# Fitting a nanobody to adenosylmethionine decarboxylase

The nanobody covers a patch of a bacterial adenosylmethionine decarboxylase where a helix turns through a short loop into a strand. Methionines and isoleucines lie exposed there among several lysines. All structures here are computer models, and each effect on binding is predicted from them rather than measured.

Target: MNKSKKPFTGLHVLGEITTDEVEKLKSLNQTKKYIRNVIKKYNLHELGSFYYKFLEGGGFTGLVSLVESHISIHTWPELGYLTLDVYLCNYSKNNSSATKKIFGEIAMFFKPMKIIKRAIKR

Starting nanobody: QVQLQESGGGLVQAGGSLRLSCVASGRIDDSDFLVWFRQAPGKERKFVAAIEEWLRAYAESVKGRFTISRDNAKNTVHLQMNSLKPEDTAVYYCHSLDITKGPPYWGKGTQVTVSS

Co-folded model of the target and the binder:
Amino acid sequence: MNKSKKPFTGLHVLGEITTDEVEKLKSLNQTKKYIRNVIKKYNLHELGSFYYKFLEGGGFTGLVSLVESHISIHTWPELGYLTLDVYLCNYSKNNSSATKKIFGEIAMFFKPMKIIKRAIKR
Amino acid sequence: QVQLQESGGGLVQAGGSLRLSCVASGRIDDSDFLVWFRQAPGKERKFVAAIEEWLRAYAESVKGRFTISRDNAKNTVHLQMNSLKPEDTAVYYCHSLDITKGPPYWGKGTQVTVSS
Repeated sequence: MNKSKKPFTGLHVLGEITTDEVEKLKSLNQTKKYIRNVIKKYNLHELGSFYYKFLEGGGFTGLVSLVESHISIHTWPELGYLTLDVYLCNYSKNNSSATKKIFGEIAMFFKPMKIIKRAIKR
Repeated sequence: QVQLQESGGGLVQAGGSLRLSCVASGRIDDSDFLVWFRQAPGKERKFVAAIEEWLRAYAESVKGRFTISRDNAKNTVHLQMNSLKPEDTAVYYCHSLDITKGPPYWGKGTQVTVSS
């Protein structure tokens, strides 16, 4: 008897984003609030998160643990640059569309000037 | 490789409207970020609007006046520009941000001139 896909198969979208939105790259609280709203919009469940703000004009890093997997972000205001990872496993349903949409929502928040993007099944 | 060609620019009085078009020579993936930029004389290119699937983003200076849209059947992206101001005068470029498909190509752009 074949089961559907293994619980570890999912879609991982990875991005490097360039932006002129330097103040957003410094604003941990604005970004954290936006990401939480996106998580709620897509009916995901946050298990916990960790954010760290680098001092004085620096960026921040964030890791968000989800029931389905995770979101991570790291910003460099001095470079106008951030990395963004969104991974959702396809445990009992296909979350691949949600993964792409969540990545898109967060990327658009930063009004991207340039993106390098990869989507990987794993 | 995909080439993007802009059209629809012209001379218009302040308060007027223009609709720009960007036609792709090949298939555009729904997940690609398609962006309108503009470049005024002597200035750097600036973000105007972006579309990805059903998501849209706008520069603050154009919110409420400009609308980006996509027609997948015609492989075309549009920028509807209403309530135009002299500050909107620029060459407008359509561009794809997903560089995994090779180096980015910039077209000639389309000139928009808004007279007062």

Numbering is sequential along each chain, not by an antibody scheme. Every replacement is made in the nanobody, on the best version so far, called the working design.

## 1. Phe33Leu + Trp54Tyr + Ile99Asp

Phe33 in CDR1 lies against target Phe103, Gly104, Ala107, Met108 and Ile115. Trp54 in CDR2 meets target Lys101, and Ile99 in CDR3 meets target Ile116. The variant is predicted to bind less tightly than the starting nanobody. It has no reliable pose; lost nonpolar contact is plausible, but no single replacement can be blamed.

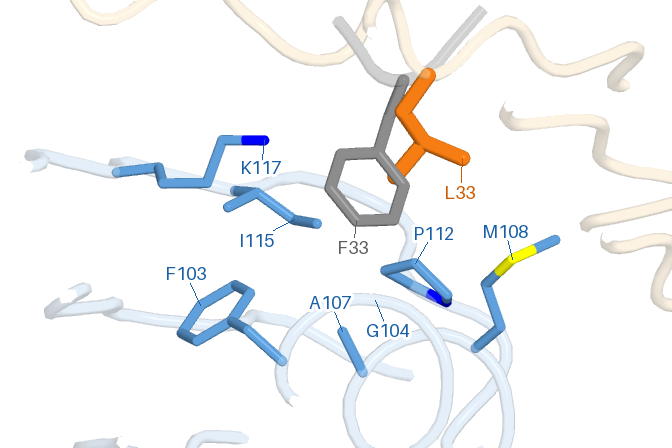
Phe33Leu, with the old side chain gray, the new one orange, and target residues including Met108 and Ile115 blue. Here and below, any dashes link polar atoms that lie close in one sampled model; the text follows the consensus of the predictions, so the two can differ.

## 2. Ile51Gly + Leu55Glu + Asp98Tyr

In CDR2, Ile51 grazes target Met108, while Leu55 covers target Gly104, Glu105 and Met108. Asp98 in CDR3 brushes target Ile115 and Lys117. By the model's reckoning, this is a weaker binder. Its placement is uncertain, though a glutamate beside target Glu105 could be repelled.

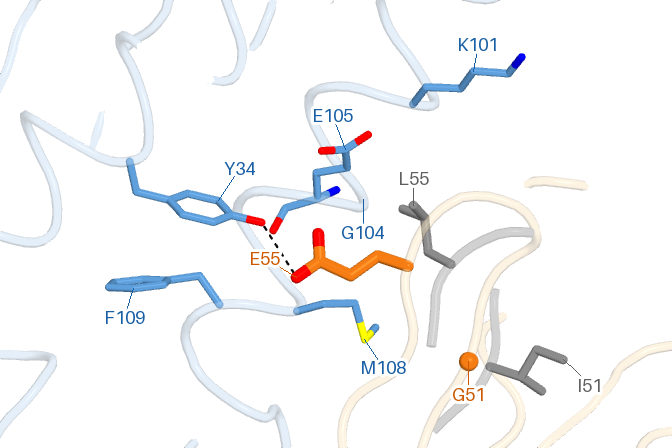
Leu55Glu and Ile51Gly, with target Gly104, Glu105 and Met108.

## 3. Glu52Trp

Glu52 in CDR2 only skims target Lys100, Gly104 and Met108. With tryptophan, predicted binding improves greatly, and this becomes the working design.

Trp52 lies across target Lys101, Gly104, Glu105 and Met108. Glycine has no side chain, so it probably leaves a hollow on the helix that suits a broad, flat ring. The binder's Leu55 gives up that glycine, and its Tyr58 gains a backbone hydrogen bond to target Lys111.

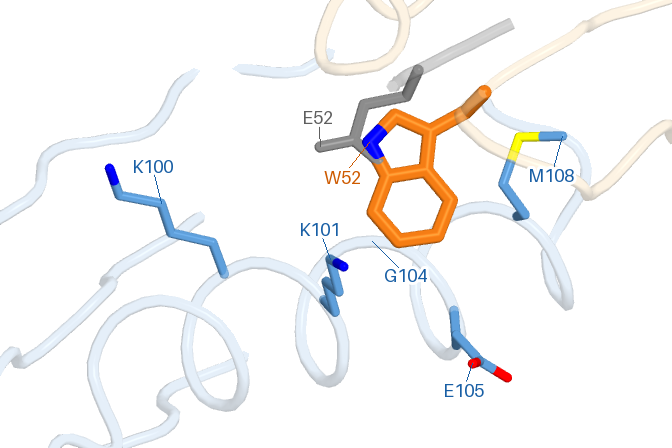
Glu52Trp, with target Lys101, Gly104, Glu105 and Met108.

## 4. Leu97Tyr

Leu97 in CDR3 rests on target Pro112, Met113 and Ile115, where loop becomes strand. The modelled complex is far weaker than the working design's. Tyr97 trades those partners for target Lys114, and the binder's Phe33, Ala50 and Trp52 lose some helix contact. The ring seems to nudge the nanobody out of its seat.

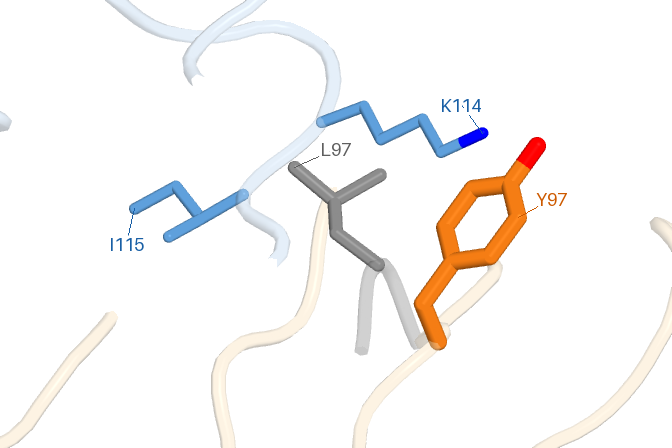
Leu97Tyr, with target Lys114 and Ile115, the old binder overlaid on the new pose.

## 5. Val35Gln

Val35 in CDR1 just reaches target Pro112. The model makes the glutamine variant a much weaker binder. No dependable pose emerges, but a longer, polar side chain may fit poorly here.

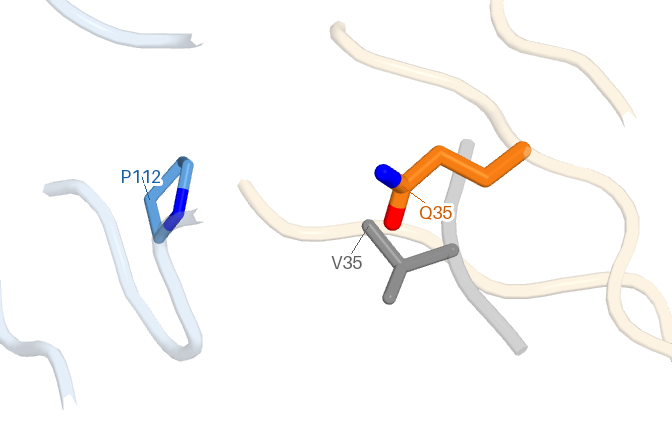
Val35Gln, with target Pro112.

## 6. Trp54Phe

Trp54 now touches target Lys41, Tyr42, Lys101 and Glu105. Predicted binding holds about steady, and the working design keeps tryptophan. Phe54 makes no lasting contact, while the binder's Glu53 gains a salt bridge to target Lys101. Either that compensates, or the tryptophan contributes little.

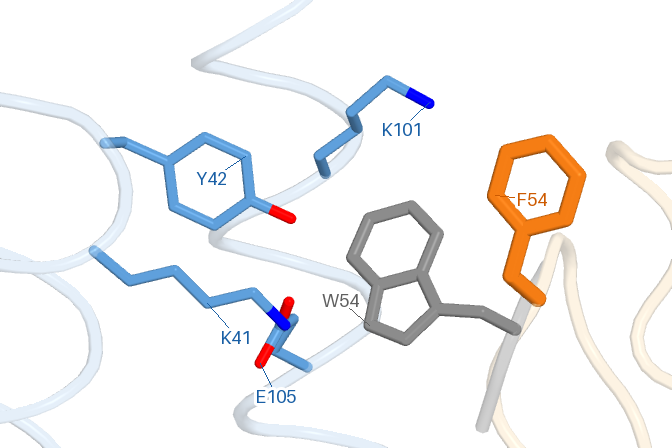
Trp54Phe, with target Lys41, Tyr42, Lys101 and Glu105.

## 7. Leu97Phe

Phenylalanine replaces the leucine lying on target Pro112, Met113 and Ile115. The complex is predicted to be less tight. Like tyrosine, Phe97 meets target Lys114 instead, and the binder's Trp52 leaves target Lys101 and Glu105 for Phe103 and Ile115. With no hydroxyl present, the ring itself looks like the difficulty.

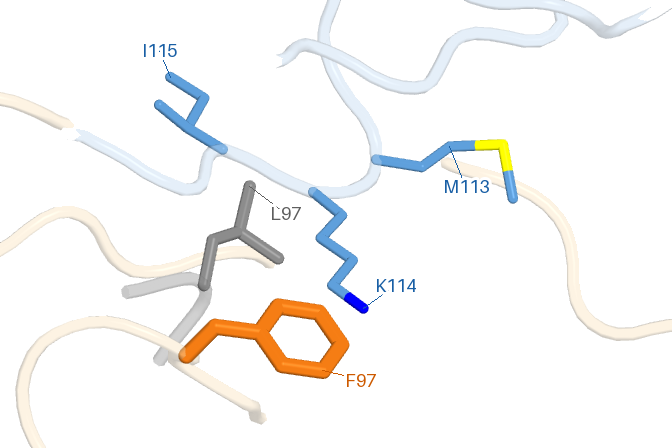
Leu97Phe, with target Met113, Lys114 and Ile115, the old binder overlaid on the new pose.

## 8. Phe33His

Phe33 spans the target's helix and strand, touching Gly104, Ala107, Met108 and Ile115. By the model's reckoning, histidine gives a far weaker binder. The variant cannot be placed with confidence; a polar ring is probably a poor partner for this greasy patch.

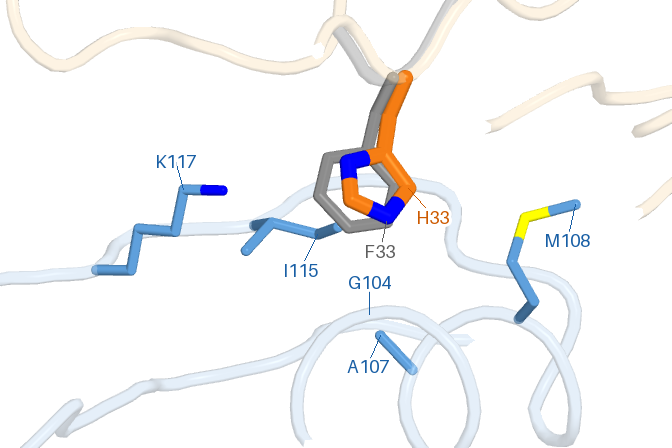
Phe33His, with target Gly104, Ala107, Met108 and Ile115.

## 9. Glu53Asp + Ile99Leu + Pro104Thr

Glu53 in CDR2 grazes target Lys101. In CDR3, Ile99 rests on target Ile116, and Pro104 has no consistent partner. Computed binding improves, and all three replacements enter the working design.

Asp53 sits against target Lys101 and forms a salt bridge with it. Leu99 only brushes target Ile115 and Ile116, and Thr104 still has no steady contact. The shorter acid may position its charge better, but its contribution is not isolated.

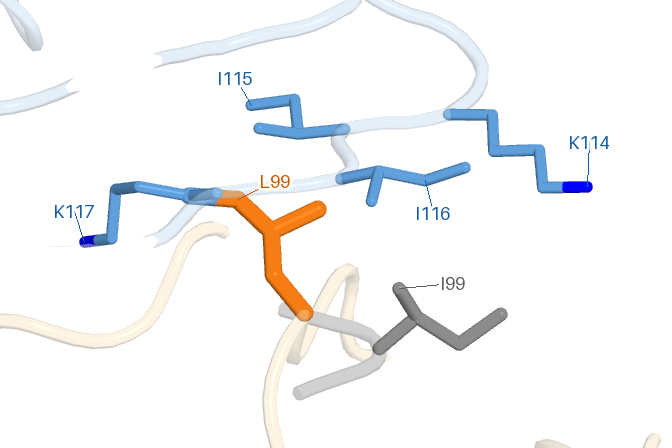
Ile99Leu, with target Lys114, Ile115, Ile116 and Lys117.

## 10. Phe33Tyr + Arg56Lys + Leu97Trp

Phe33 bridges helix and strand, Arg56 in CDR2 skims target Met108, and Leu97 lines target Pro112 through Ile115. The variant is expected to bind less tightly than the working design.

Tyr33 hydrogen-bonds to the backbone of target Pro112 but leaves Gly104 and Ala107, while Trp97 keeps only target Met113 and Lys114. The binder's Trp52 shifts and its Asp53 loses the salt bridge. Added bulk may cost more than the hydrogen bond returns.

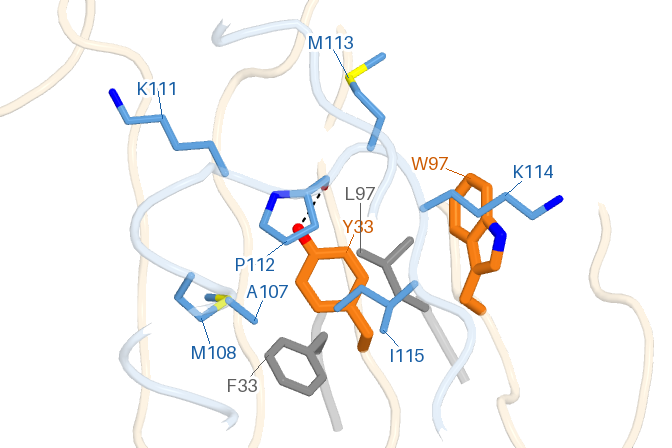
Phe33Tyr and Leu97Trp, with target Met108, Pro112, Met113 and Ile115.

## 11. Phe33Met

A flexible nonpolar chain replaces the ring on target Gly104, Ala107, Met108 and Ile115. The model finds this a weaker binder. Met33 retains only Met108 and Ile115 of those partners, suggesting that the site needs shape as well as hydrophobicity.

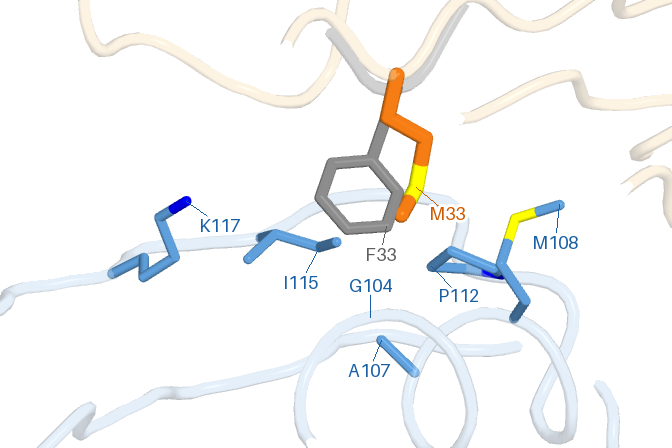
Phe33Met, with target Gly104, Ala107, Met108 and Ile115.

## 12. Ile51Leu

Ile51 makes glancing contact with target Met108. With leucine, predicted binding deteriorates. Leu51 touches the same residue just as lightly, so the contacts do not explain the loss.

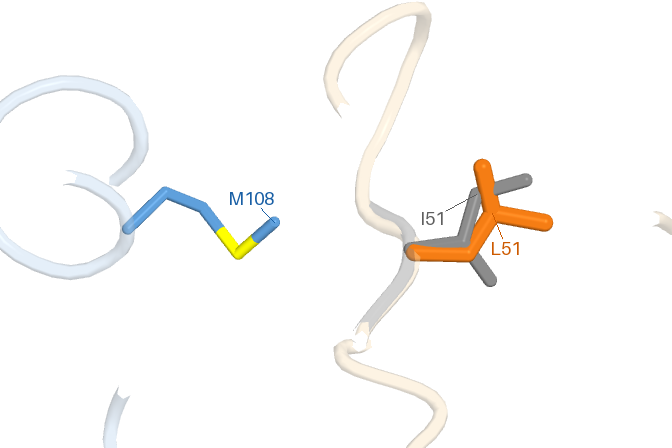
Ile51Leu, with target Met108.

## 13. Trp52Gln

Trp52 covers target Lys101, Gly104, Glu105 and Met108. The modelled complex is less tight with glutamine. Gln52 holds only target Met108, and although the binder's Leu55 returns to target Gly104, that apparently cannot replace the ring's broad surface.

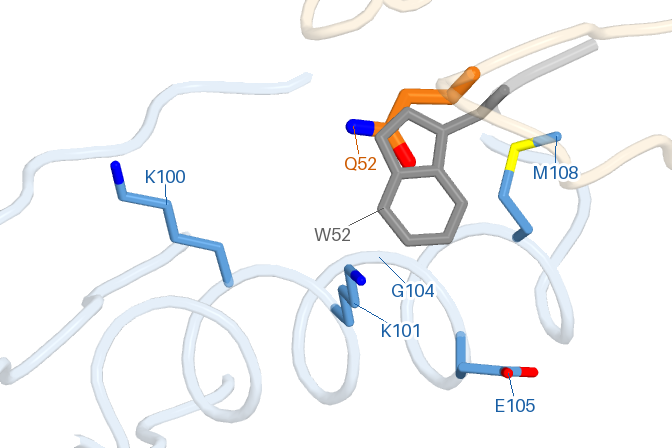
Trp52Gln, with target Lys101, Gly104, Glu105 and Met108.

## 14. Leu55Asp + Leu97Phe + Leu99Ile

Leu55 sits on target Glu105 and Met108, Leu97 follows target Pro112 through Ile115, and Leu99 brushes the strand. By the model's reckoning, the variant binds more weakly.

The pose moves. Asp55 forms a salt bridge with target Lys41 but lies near the like charge of target Glu105. Phe97 lands on target Met108 and Ile115, and Ile99 has no stable contact. Phe97 was unfavorable alone, so it may account for part of the loss.

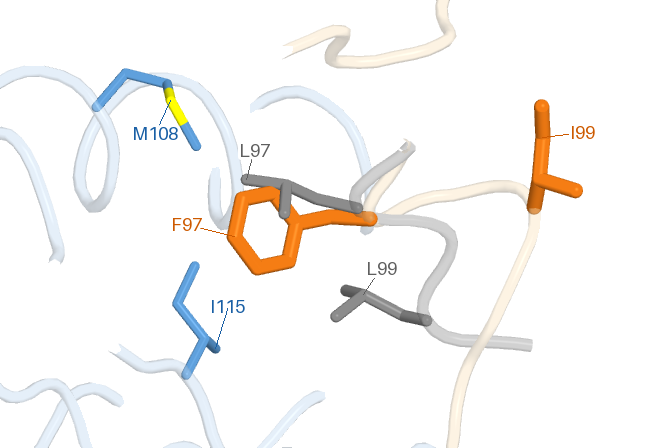
Leu97Phe and Leu99Ile, with target Met108 and Ile115, the old binder overlaid on the new pose.

## 15. Ala50Trp

Ala50 in CDR2 sits directly against target Met108. Predicted binding falls sharply with tryptophan. There is no trustworthy pose, but where a methyl group already reaches the target, an indole probably has no room.

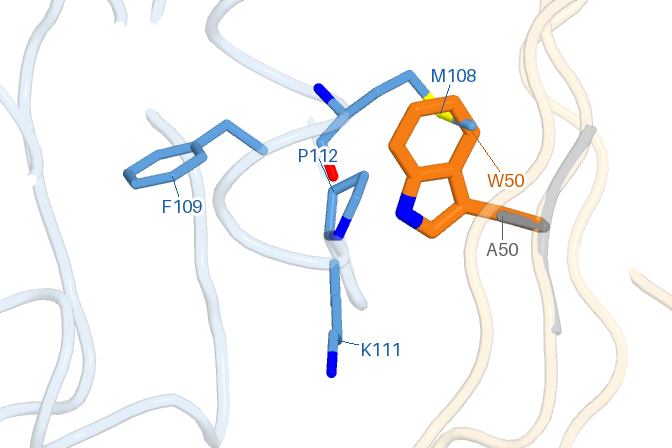
Ala50Trp overlaid on the earlier design's pose, with target Met108, Phe109, Lys111 and Pro112.

## 16. Phe33Asp + Ala57Tyr + Tyr58Asn

Phe33 occupies the nonpolar patch. In CDR2, Ala57 grazes target Met108 and Lys111, and Tyr58 makes a backbone hydrogen bond to that lysine. The complex is predicted to be far less tight. Its geometry is unresolved; burying a charge at position 33 is a likely cost, though the other replacements may contribute.

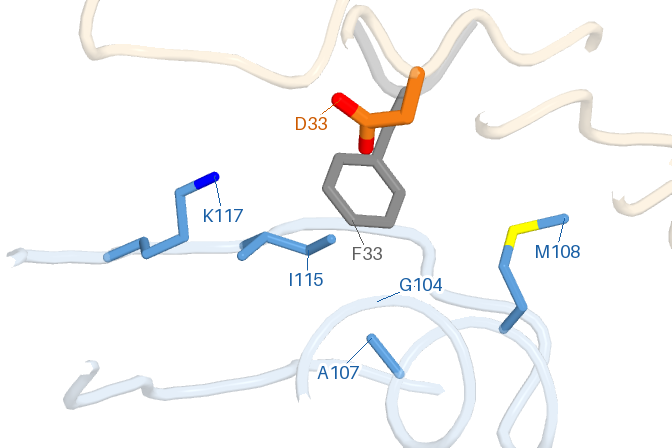
Phe33Asp overlaid on the earlier design's pose, with target Ala107, Met108 and Ile115.

## 17. Ala57Asp + Thr100Arg + Gly102Asn

Ala57 lightly touches target Met108 and Lys111. In CDR3, Thr100 skims target Lys117, and Gly102 has no regular contact. The model makes this a much weaker binder. No pose is convincing, so an acid beside methionine and an arginine beside lysine are only suspects.

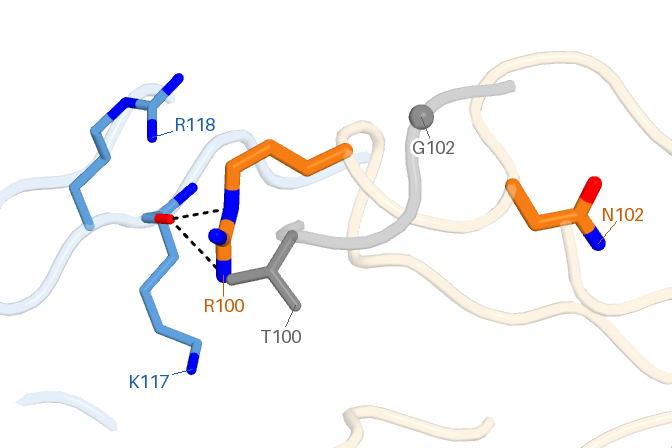
Thr100Arg and Gly102Asn, with target Lys117 and Arg118.

## 18. Leu97Ile

Leu97 contacts target Pro112, Met113, Lys114 and Ile115. With its isomer, computed binding improves, and Ile97 joins the working design.

Ile97 keeps those contacts, and both it and the binder's Leu99 now form backbone-to-backbone hydrogen bonds with target Ile115. Beta-branched residues favor an extended chain, which may help CDR3 pair with the target strand. The binder's Phe47 and Trp54 also pick up target Met113 and Glu105 respectively, while its Phe33 loses target Ala107.

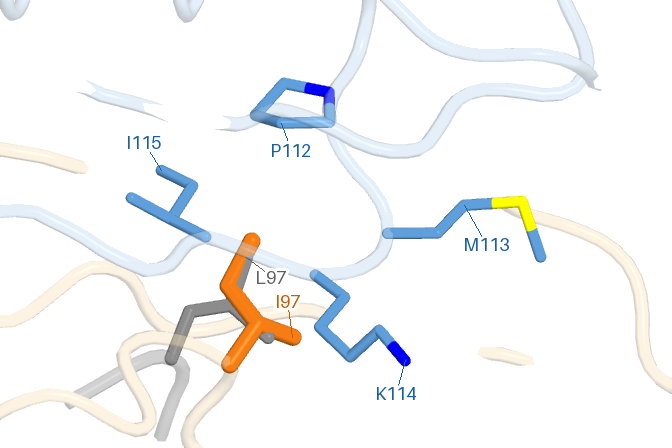
Leu97Ile, with target Pro112, Met113, Lys114 and Ile115.

## 19. Val35His

Val35 remains in slight contact with target Pro112. The histidine variant is predicted to bind far less tightly. Like the glutamine variant, it lacks a reliable pose, suggesting little tolerance for a larger, polar side chain.

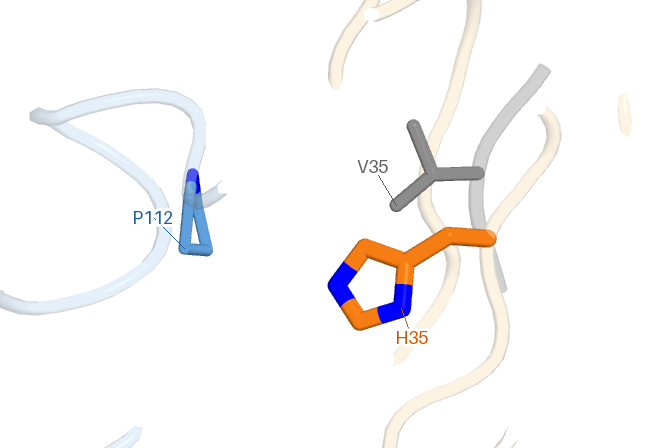
Val35His, with target Pro112.

## What this target wants

The best is design 18, which carries Glu52Trp + Glu53Asp + Leu97Ile + Ile99Leu + Pro104Thr. Its interface is modelled with confidence, and it is predicted to bind far better than the start.

Final nanobody: QVQLQESGGGLVQAGGSLRLSCVASGRIDDSDFLVWFRQAPGKERKFVAAIWDWLRAYAESVKGRFTISRDNAKNTVHLQMNSLKPEDTAVYYCHSIDLTKGPTYWGKGTQVTVSS

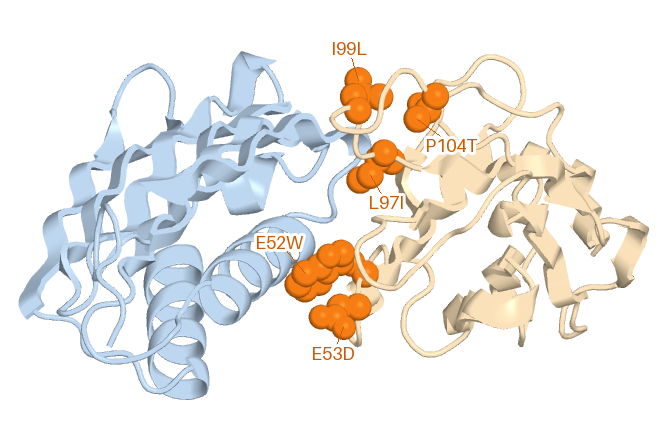
The final complex, with the target pale blue, the binder pale orange, and side chains that differ from the start as orange spheres.

On the target helix, the predictions favor nonpolar cover around Gly104 and Met108. The binder supplies it with a broad tryptophan at 52, phenylalanine at 33, a small alanine at 50 and leucine at 55. Along the loop and strand, they favor isoleucine at binder position 97, with the CDR3 backbone paired to target Ile115 and framework Phe37 and Phe47 against target Met113. Around this core, the binder's Asp53, Glu60 and Asp98 pair with target Lys101, Lys111 and Lys117 respectively, although none of these acids was tested alone.

Binder position 54 accepts either tryptophan or phenylalanine. The predictions disfavor aromatic rings at 97, bulk at 50, histidine or methionine at 33, and glutamate or glutamine at 52. They also favor keeping Val35 and Ile51, since a residue that scarcely touches the target is not necessarily free to change.